# Side chain by side chain: a minibinder against an RNase H domain

The surface this binder covered had two parts. One was a helix displaying a tryptophan, two isoleucines, an aspartate and a glycine. Beside it ran a more polar stretch of strand and loop, with charges of both signs. Both belonged to the target, an RNase H type-1 domain-containing protein from Gammaproteobacteria.

Target sequence: MTERHLEHKETLSNGCNIKVKAEILKDGSLGMFIGVYRPDGSVINENHDPRPHMMDMEAAMDWGIDIAKGIGNSQRSL

Starting binder, 68 residues: SPYYSLSPAEDREFRRIARRAAEEGEATEDDFNRAAELFAKGSPQNEEFYELKRLIMEIRRVAAAAAQ

Here is the predicted structure of the unmutated complex.
């Protein structure tokens, strides 16, 4: 079985939810999605990064998770 | 909307955090959290996005080192 995408979902301590995906695109390049949501499900931020500078999926996931957590943790009025 | 641009004040704030990290080696986790918020607002899907990405990575590196 071949894995061509990774997905991470997490609820932060302040109640925000994050969703991070990394995938191999058809041209072999790496794509990434970062989503950050309020506890009620409304969107704080959704971003697609079709060509992250990282060379592998695990590094892209680590970077994306750090960014998503930073965005979620900056929300003081949740 | 998936696209944002920073106001002049927000751009100055982001660049101030990035400059402190790059030139003085100083950033906290709170600095990174704020920078990540500004990055998300100012991350258009073009060449400007890559500049902001480079700056945020430097802030992350310094903040992570300071937290250890």
């Amino acid at each position: 079985m071949t894995e061509r995408h990774l997905e991470h979902k997490e609820t932060l301590s302040n109640g925000c939810n994050i969703k991070v995906k990394a995938e191999i695109l058809k041209d072999g390049s790496l794509g990434m999605f970062i989503g950050v949501y309020r506890p009620d499900g409304s969107v704080i931020n959704e971003n697609h990064d079709p060509r992250p500078h990282m060379m592998d999926m695990e590094a892209a996931m680590d970077w994306g998770i750090d960014i998503a957590k930073g965005i979620g943790n900056s929300q003081r009025s949740l | 909307s998936p696209y944002y641009s920073l106001s002049p004040a927000e751009d100055r704030e982001f660049r101030r955090i990035a400059r402190r990290a790059a030139e003085e080696g100083e950033a906290t986790e709170d600095d990174f959290n704020r920078a990540a918020e500004l990055f998300a607002k100012g991350s258009p899907q073009n060449e400007e996005f890559y500049e902001l990405k480079r700056l945020i990575m430097e802030i992350r590196r310094v903040a992570a080192a300071a937290a250890q």

The binder met this surface mainly with its second and third helices. Each mutant was made from the best design so far and compared with it. All structures and effects here were predicted computationally, so they are plausible but have not been checked by measurement.

## 1. Tyr50Glu

Tyr50Glu, in the binder's third helix, had a negative predicted effect. The tyrosine had only grazed the target's Arg51, yet with glutamate the binder could not be placed reliably. So faint a contact did little to explain the result.

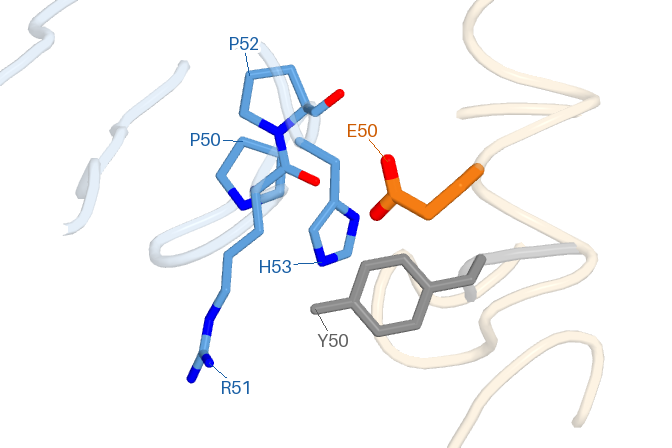
Tyr50Glu near the target's Arg51 and His53, with the old side chain gray, the new one orange and target residues blue. These views use one predicted model apiece and draw its polar contacts as dashes; the discussion ignores those that don't recur across predictions.

## 2. Ala40Tyr and Met57Gln

Together, Ala40Tyr and Met57Gln were predicted to be strongly negative. Ala40, in the second helix, had rested against the target's Ile71, and Met57, in the third, against the target's Met54. No dependable complex emerged. Crowding by tyrosine or the polarity of glutamine could have been responsible.

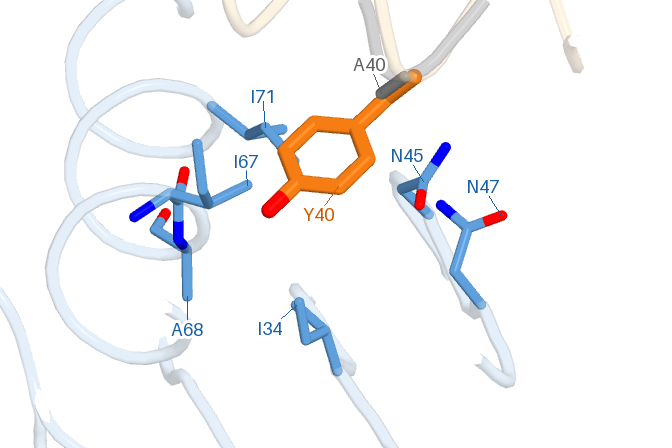
Ala40Tyr overlaid on the earlier pose, near the target's Asn45, Ile67 and Ile71.

## 3. Ser43Gln

The predicted effect of Ser43Gln was strongly negative. This serine, in the loop between the two binding helices, had just brushed the target's Asn47. The mutant's placement was uncertain, perhaps because the longer glutamine lacked room.

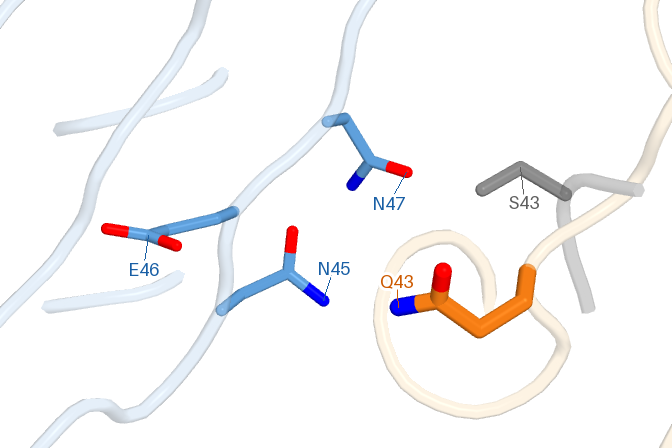
Ser43Gln overlaid on the earlier pose, beside the target's Asn45, Glu46 and Asn47.

## 4. Tyr4Met and Gln45Gly

Two loop changes, Tyr4Met and Gln45Gly, gave a large negative predicted effect. The binder's Tyr4 had made no lasting target contact, and its Gln45 had scarcely reached the target's His48. Those contacts did not explain why the complex became uncertain, though glycine may have loosened the loop.

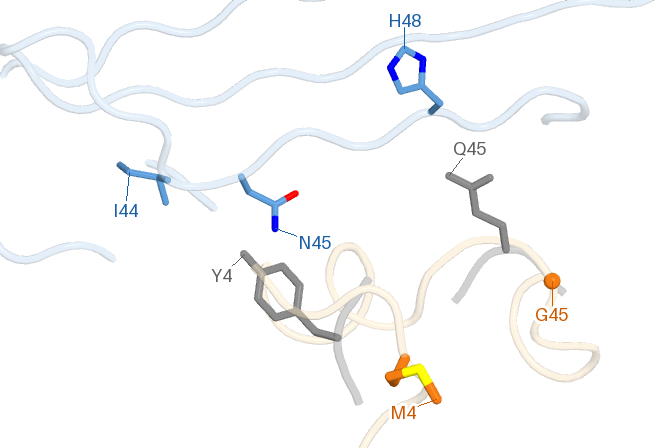
Gln45Gly and Tyr4Met, shown with the target's Ile44, Asn45 and His48.

## 5. Ala64Lys

For Ala64Lys, in the third helix, the predicted effect was strongly positive. Alanine had made no consistent contact, whereas the long, positively charged lysine formed a salt bridge with the target's Asp66. The binder's Arg60 already paired with that aspartate, so the lysine probably reinforced an existing anchor.

Elsewhere, the binder's Asn33 gained a backbone hydrogen bond with the target's Ser74. Its Lys53 gave up the target's Asp49 and His53 for a contact with neighboring Pro50. This mutant became the best design so far.

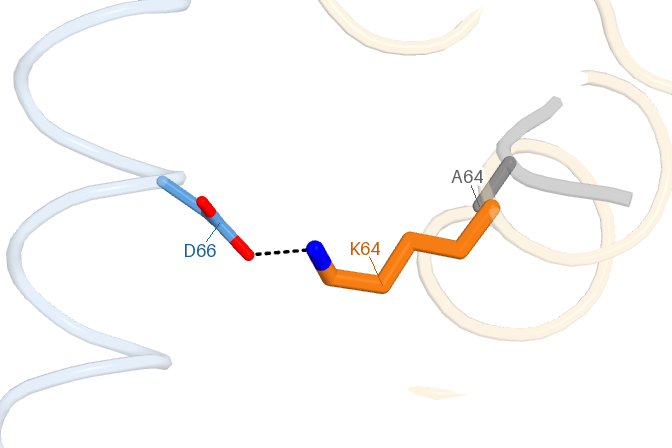
Ala64Lys and the target's Asp66.

## 6. Ala40Tyr and Arg60Tyr

Adding Ala40Tyr and Arg60Tyr to the Lys64 design produced a sharply negative prediction, with no trustworthy placement. Arg60 had lain against the target's Trp63 and formed a salt bridge with Asp66, which neutral tyrosine could not replace. Position 40 again put a large ring where alanine had met the target's Ile71. Either change could have done the damage.

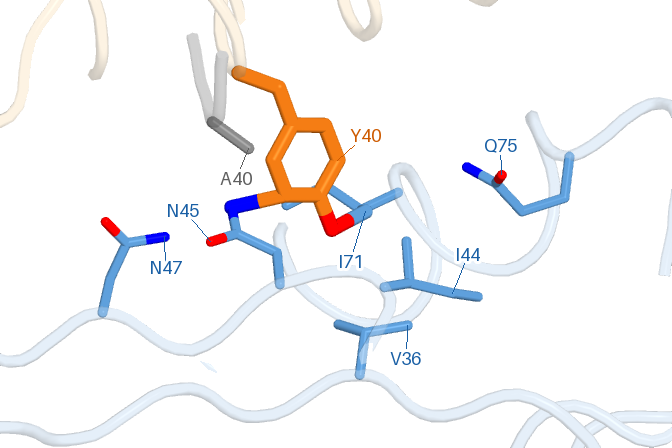
Ala40Tyr among the target's Asn45, Asn47, Ile71 and Gln75.

## 7. Ala40Gly and Gly42Val

The pairing of Ala40Gly with Gly42Val had a positive predicted effect. Position 40 exchanged its packing against the target's Ile71 for a backbone hydrogen bond with the target's Asn45, possibly because losing the methyl group allowed a closer approach. In the loop, Val42 lightly touched the target's Asn47, where glycine had made no regular contact.

The binder's Ala36 also picked up the target's Ile67, while its Lys53 left the target's Pro50 to pair with Asp49 again and lean on Trp63. Neither change was tested alone, and both joined Lys64 in the best design so far.

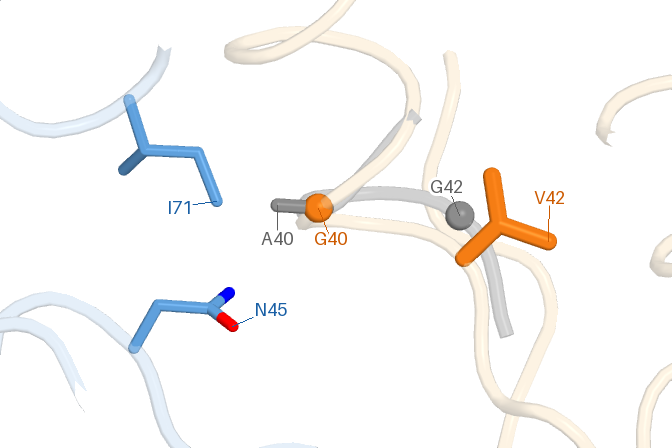
Ala40Gly and Gly42Val, with the target's Asn45 and Ile71.

## 8. Ala36Leu and Lys64Tyr

With Ala36Leu and Lys64Tyr, the prediction turned strongly negative. Ala36, in the second helix, had sat against the target's Ile67 and Gly70, where leucine may have been too bulky. Tyrosine also removed the charge that had paired with the target's Asp66. The binder found no convincing position.

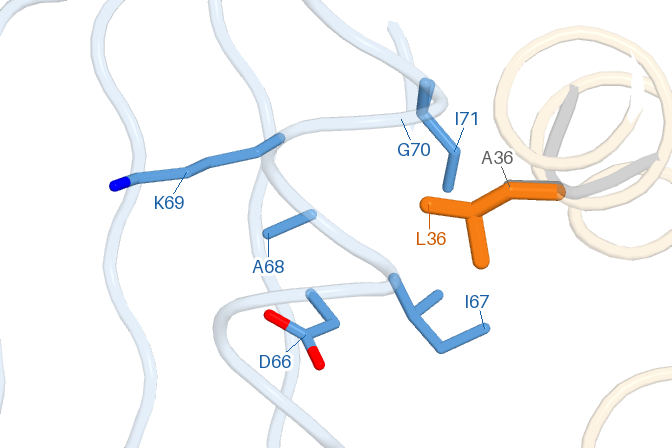
Ala36Leu overlaid on the earlier pose, by the target's Ile67, Gly70 and Ile71.

## 9. Lys53Gly

Lys53Gly carried a large negative predicted effect. From the third helix, lysine had both formed a salt bridge with the target's Asp49 and packed against its Trp63. Glycine managed only a faint touch on the target's Pro52, and the binder's Ala36 lost the target's Ile67. Besides removing those contacts, glycine may have destabilized the helix.

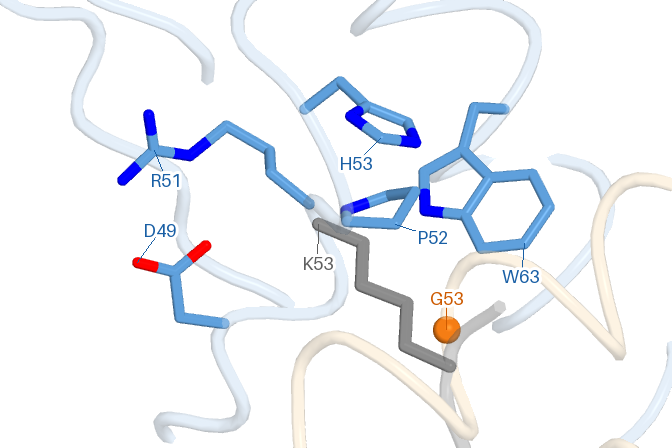
Lys53Gly with the target's Asp49, Pro52 and Trp63.

## 10. Tyr50Glu

Tried on the updated design, Tyr50Glu was predicted to be roughly neutral, and it was not kept. Here tyrosine had packed against and hydrogen-bonded to the target's Arg51, while glutamate sat near the like charge of the target's Asp49. The contacts did not explain why that trade was tolerated. The same change had been negative in the starting design, so its effect depended on the rest of the binder.

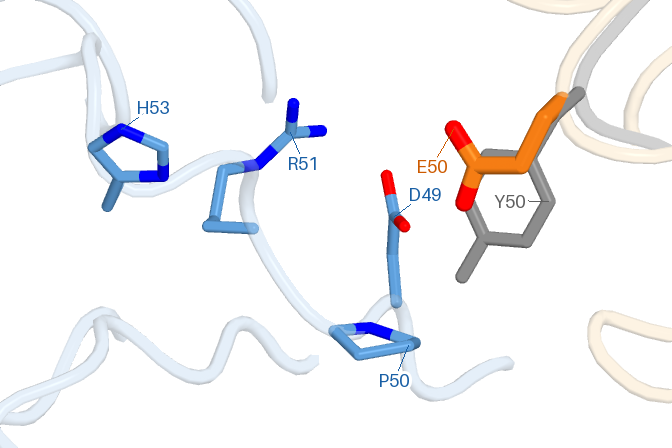
Tyr50Glu near the target's Asp49 and Arg51.

## 11. Phe39Met

Phe39Met, in the second helix, came out negative in the prediction. The ring had only skimmed the target's Trp63 and Ile67, and methionine packed against Ile67 alone. The contacts gave no clear reason for the decline, although a rigid ring may have supported the binder's own fold better.

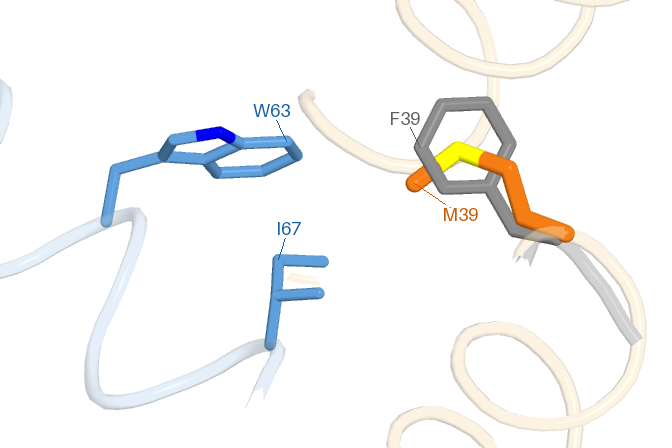
Phe39Met beside the target's Trp63 and Ile67.

## 12. Phe32Ala

The predicted effect of Phe32Ala was heavily negative. This second-helix ring had covered the target's Asp66 and Ile67. Alanine presumably left much of that patch exposed, and the binder's position became uncertain.

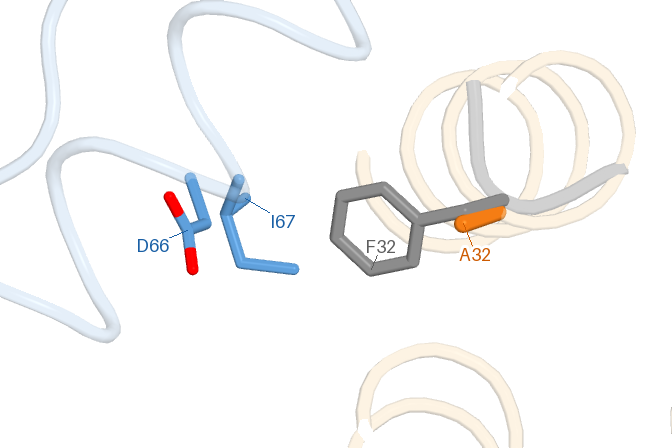
Phe32Ala overlaid on the earlier pose, with the target's Asp66 and Ile67.

## 13. Asn33Tyr

One residue along, Asn33Tyr had a strongly negative predicted effect. Tyrosine kept asparagine's contact with the target's Gly70 but lost the backbone hydrogen bond with Ser74, perhaps because the ring disturbed the local fit. New packing between the binder's Lys53 and the target's Asp49 did not compensate.

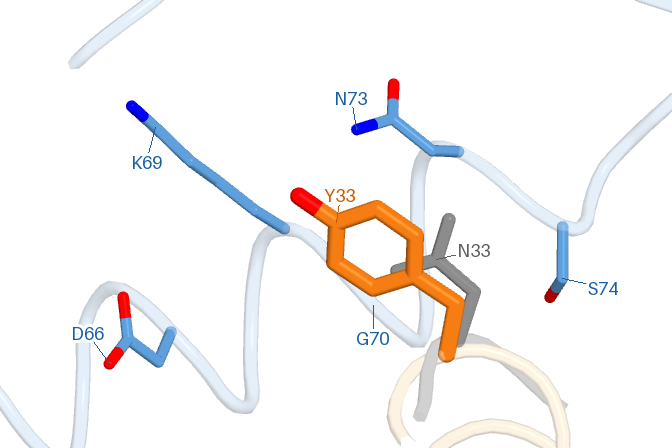
Asn33Tyr near the target's Gly70, Asn73 and Ser74.

## 14. Phe49Ala and Met57Trp

Two third-helix changes, Phe49Ala and Met57Trp, gave a negative prediction. Alanine lost the ring's contact with the target's Asp49. Tryptophan kept methionine's contact with the target's Trp63 and added Pro52, but the binder's Ala36 came away from the target's Ile67. The losses may have outweighed the gain, though the two changes could not be judged separately.

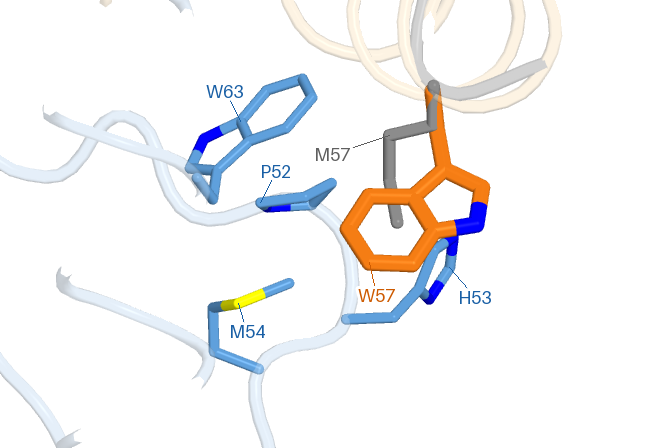
Met57Trp with the target's Pro52, His53, Met54 and Trp63.

## 15. Ala36Leu and Met57Trp

Combining Ala36Leu with Met57Trp was predicted to be strongly negative. Both larger side chains reached more of the target, with leucine adding Asp66 and tryptophan adding His53 and Met54. However, the binder shifted: its Phe32 lost the target's Ile67, and its Asn33 lost the target's Gly70 and Ser74. The extra bulk seemed to buy local contacts at the expense of the overall fit.

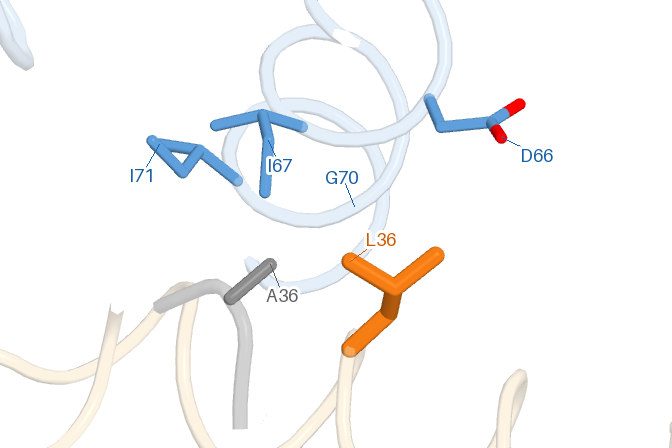
Ala36Leu by the target's Asp66, Ile67, Gly70 and Ile71.

## 16. Phe32Tyr

Phe32Tyr brought a large negative predicted effect. It added only a hydroxyl to the ring that had lain on the target's Asp66 and Ile67, yet no reliable complex remained. That polar group may have lacked space or a hydrogen-bonding partner.

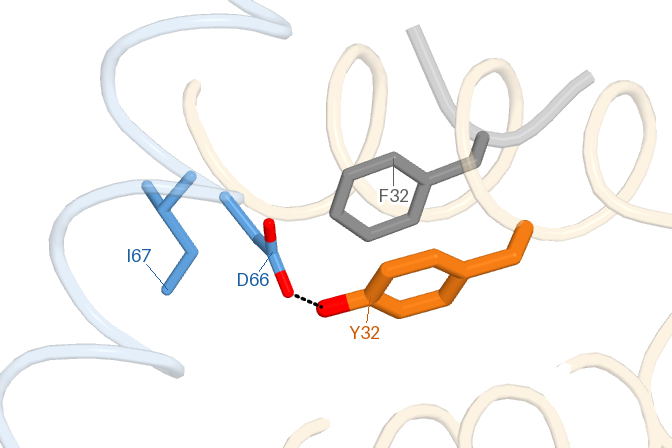
Phe32Tyr beside the target's Asp66 and Ile67.

## 17. Phe32Val

For Phe32Val, the prediction was also strongly negative, and the placement doubtful. Valine was hydrophobic but probably too short to cover the target's Asp66 and Ile67. Alongside alanine and tyrosine, it suggested that the site needed both phenylalanine's size and its nonpolar edge.

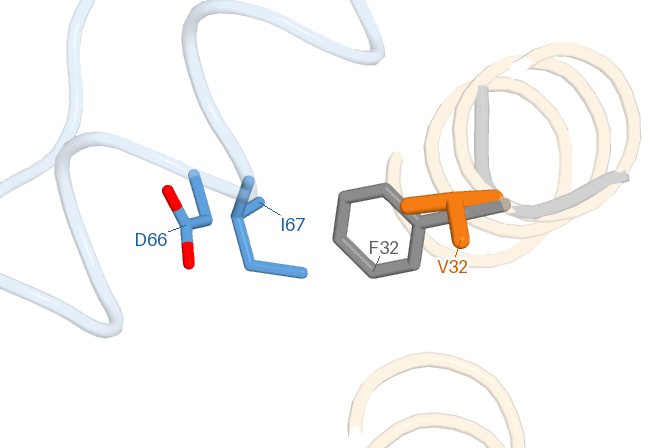
Phe32Val overlaid on the earlier pose, near the target's Asp66 and Ile67.

## 18. Ala36Val

On its own, Ala36Val had a strongly negative predicted effect. Alanine had nestled against the target's Ile67 and Gly70, and with valine the binder had no well-defined position. Glycine lets a neighboring helix approach closely, so a branched side chain probably wedged the two apart. That reading also fitted both leucine mutants.

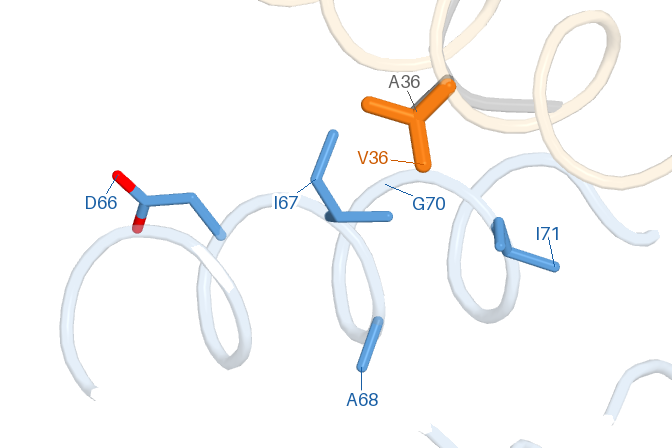
Ala36Val overlaid on the earlier pose, by the target's Ile67, Gly70 and Ile71.

## What this target wants from a binder

The best design overall was mutant 7, carrying Ala40Gly, Gly42Val and Ala64Lys. Their combined predicted effect was strongly positive relative to the start, and the interface was modelled with confidence.

Final sequence: SPYYSLSPAEDREFRRIARRAAEEGEATEDDFNRAAELFGKVSPQNEEFYELKRLIMEIRRVAKAAAQ

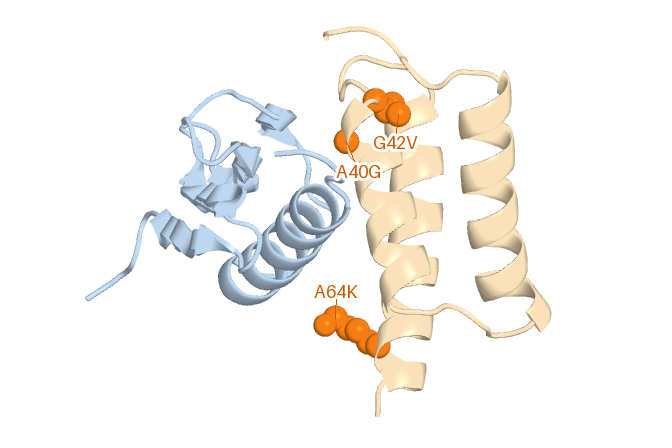
The final complex, with the target pale blue, the binder pale orange and side chains that differ from the start as orange spheres.

On the binder's second helix, the predictions favored a close fit to the target's helix: phenylalanine at 32 over Asp66 and Ile67, asparagine at 33 by Ser74, and a small alanine at 36 against Gly70. Phenylalanine was preferred to methionine at 39, and glycine at 40 did well in combination with valine at 42.

On the third helix, they favored long, positively charged side chains facing the target's aspartates, with Lys53 meeting Asp49, and Arg60 and Lys64 meeting Asp66. The binder's Ile56 and Met57 supplied nonpolar packing around the target's Trp63, while position 50 tolerated glutamate only in the improved design.

The predictions argued against removing those positive charges, shrinking the ring at 32 or making it polar, and adding bulk at 33, 36 or 43. Tyrosine at 40 was also suspect, though never tested alone. Extra contacts were a poor trade when the second helix lost its grip on the target.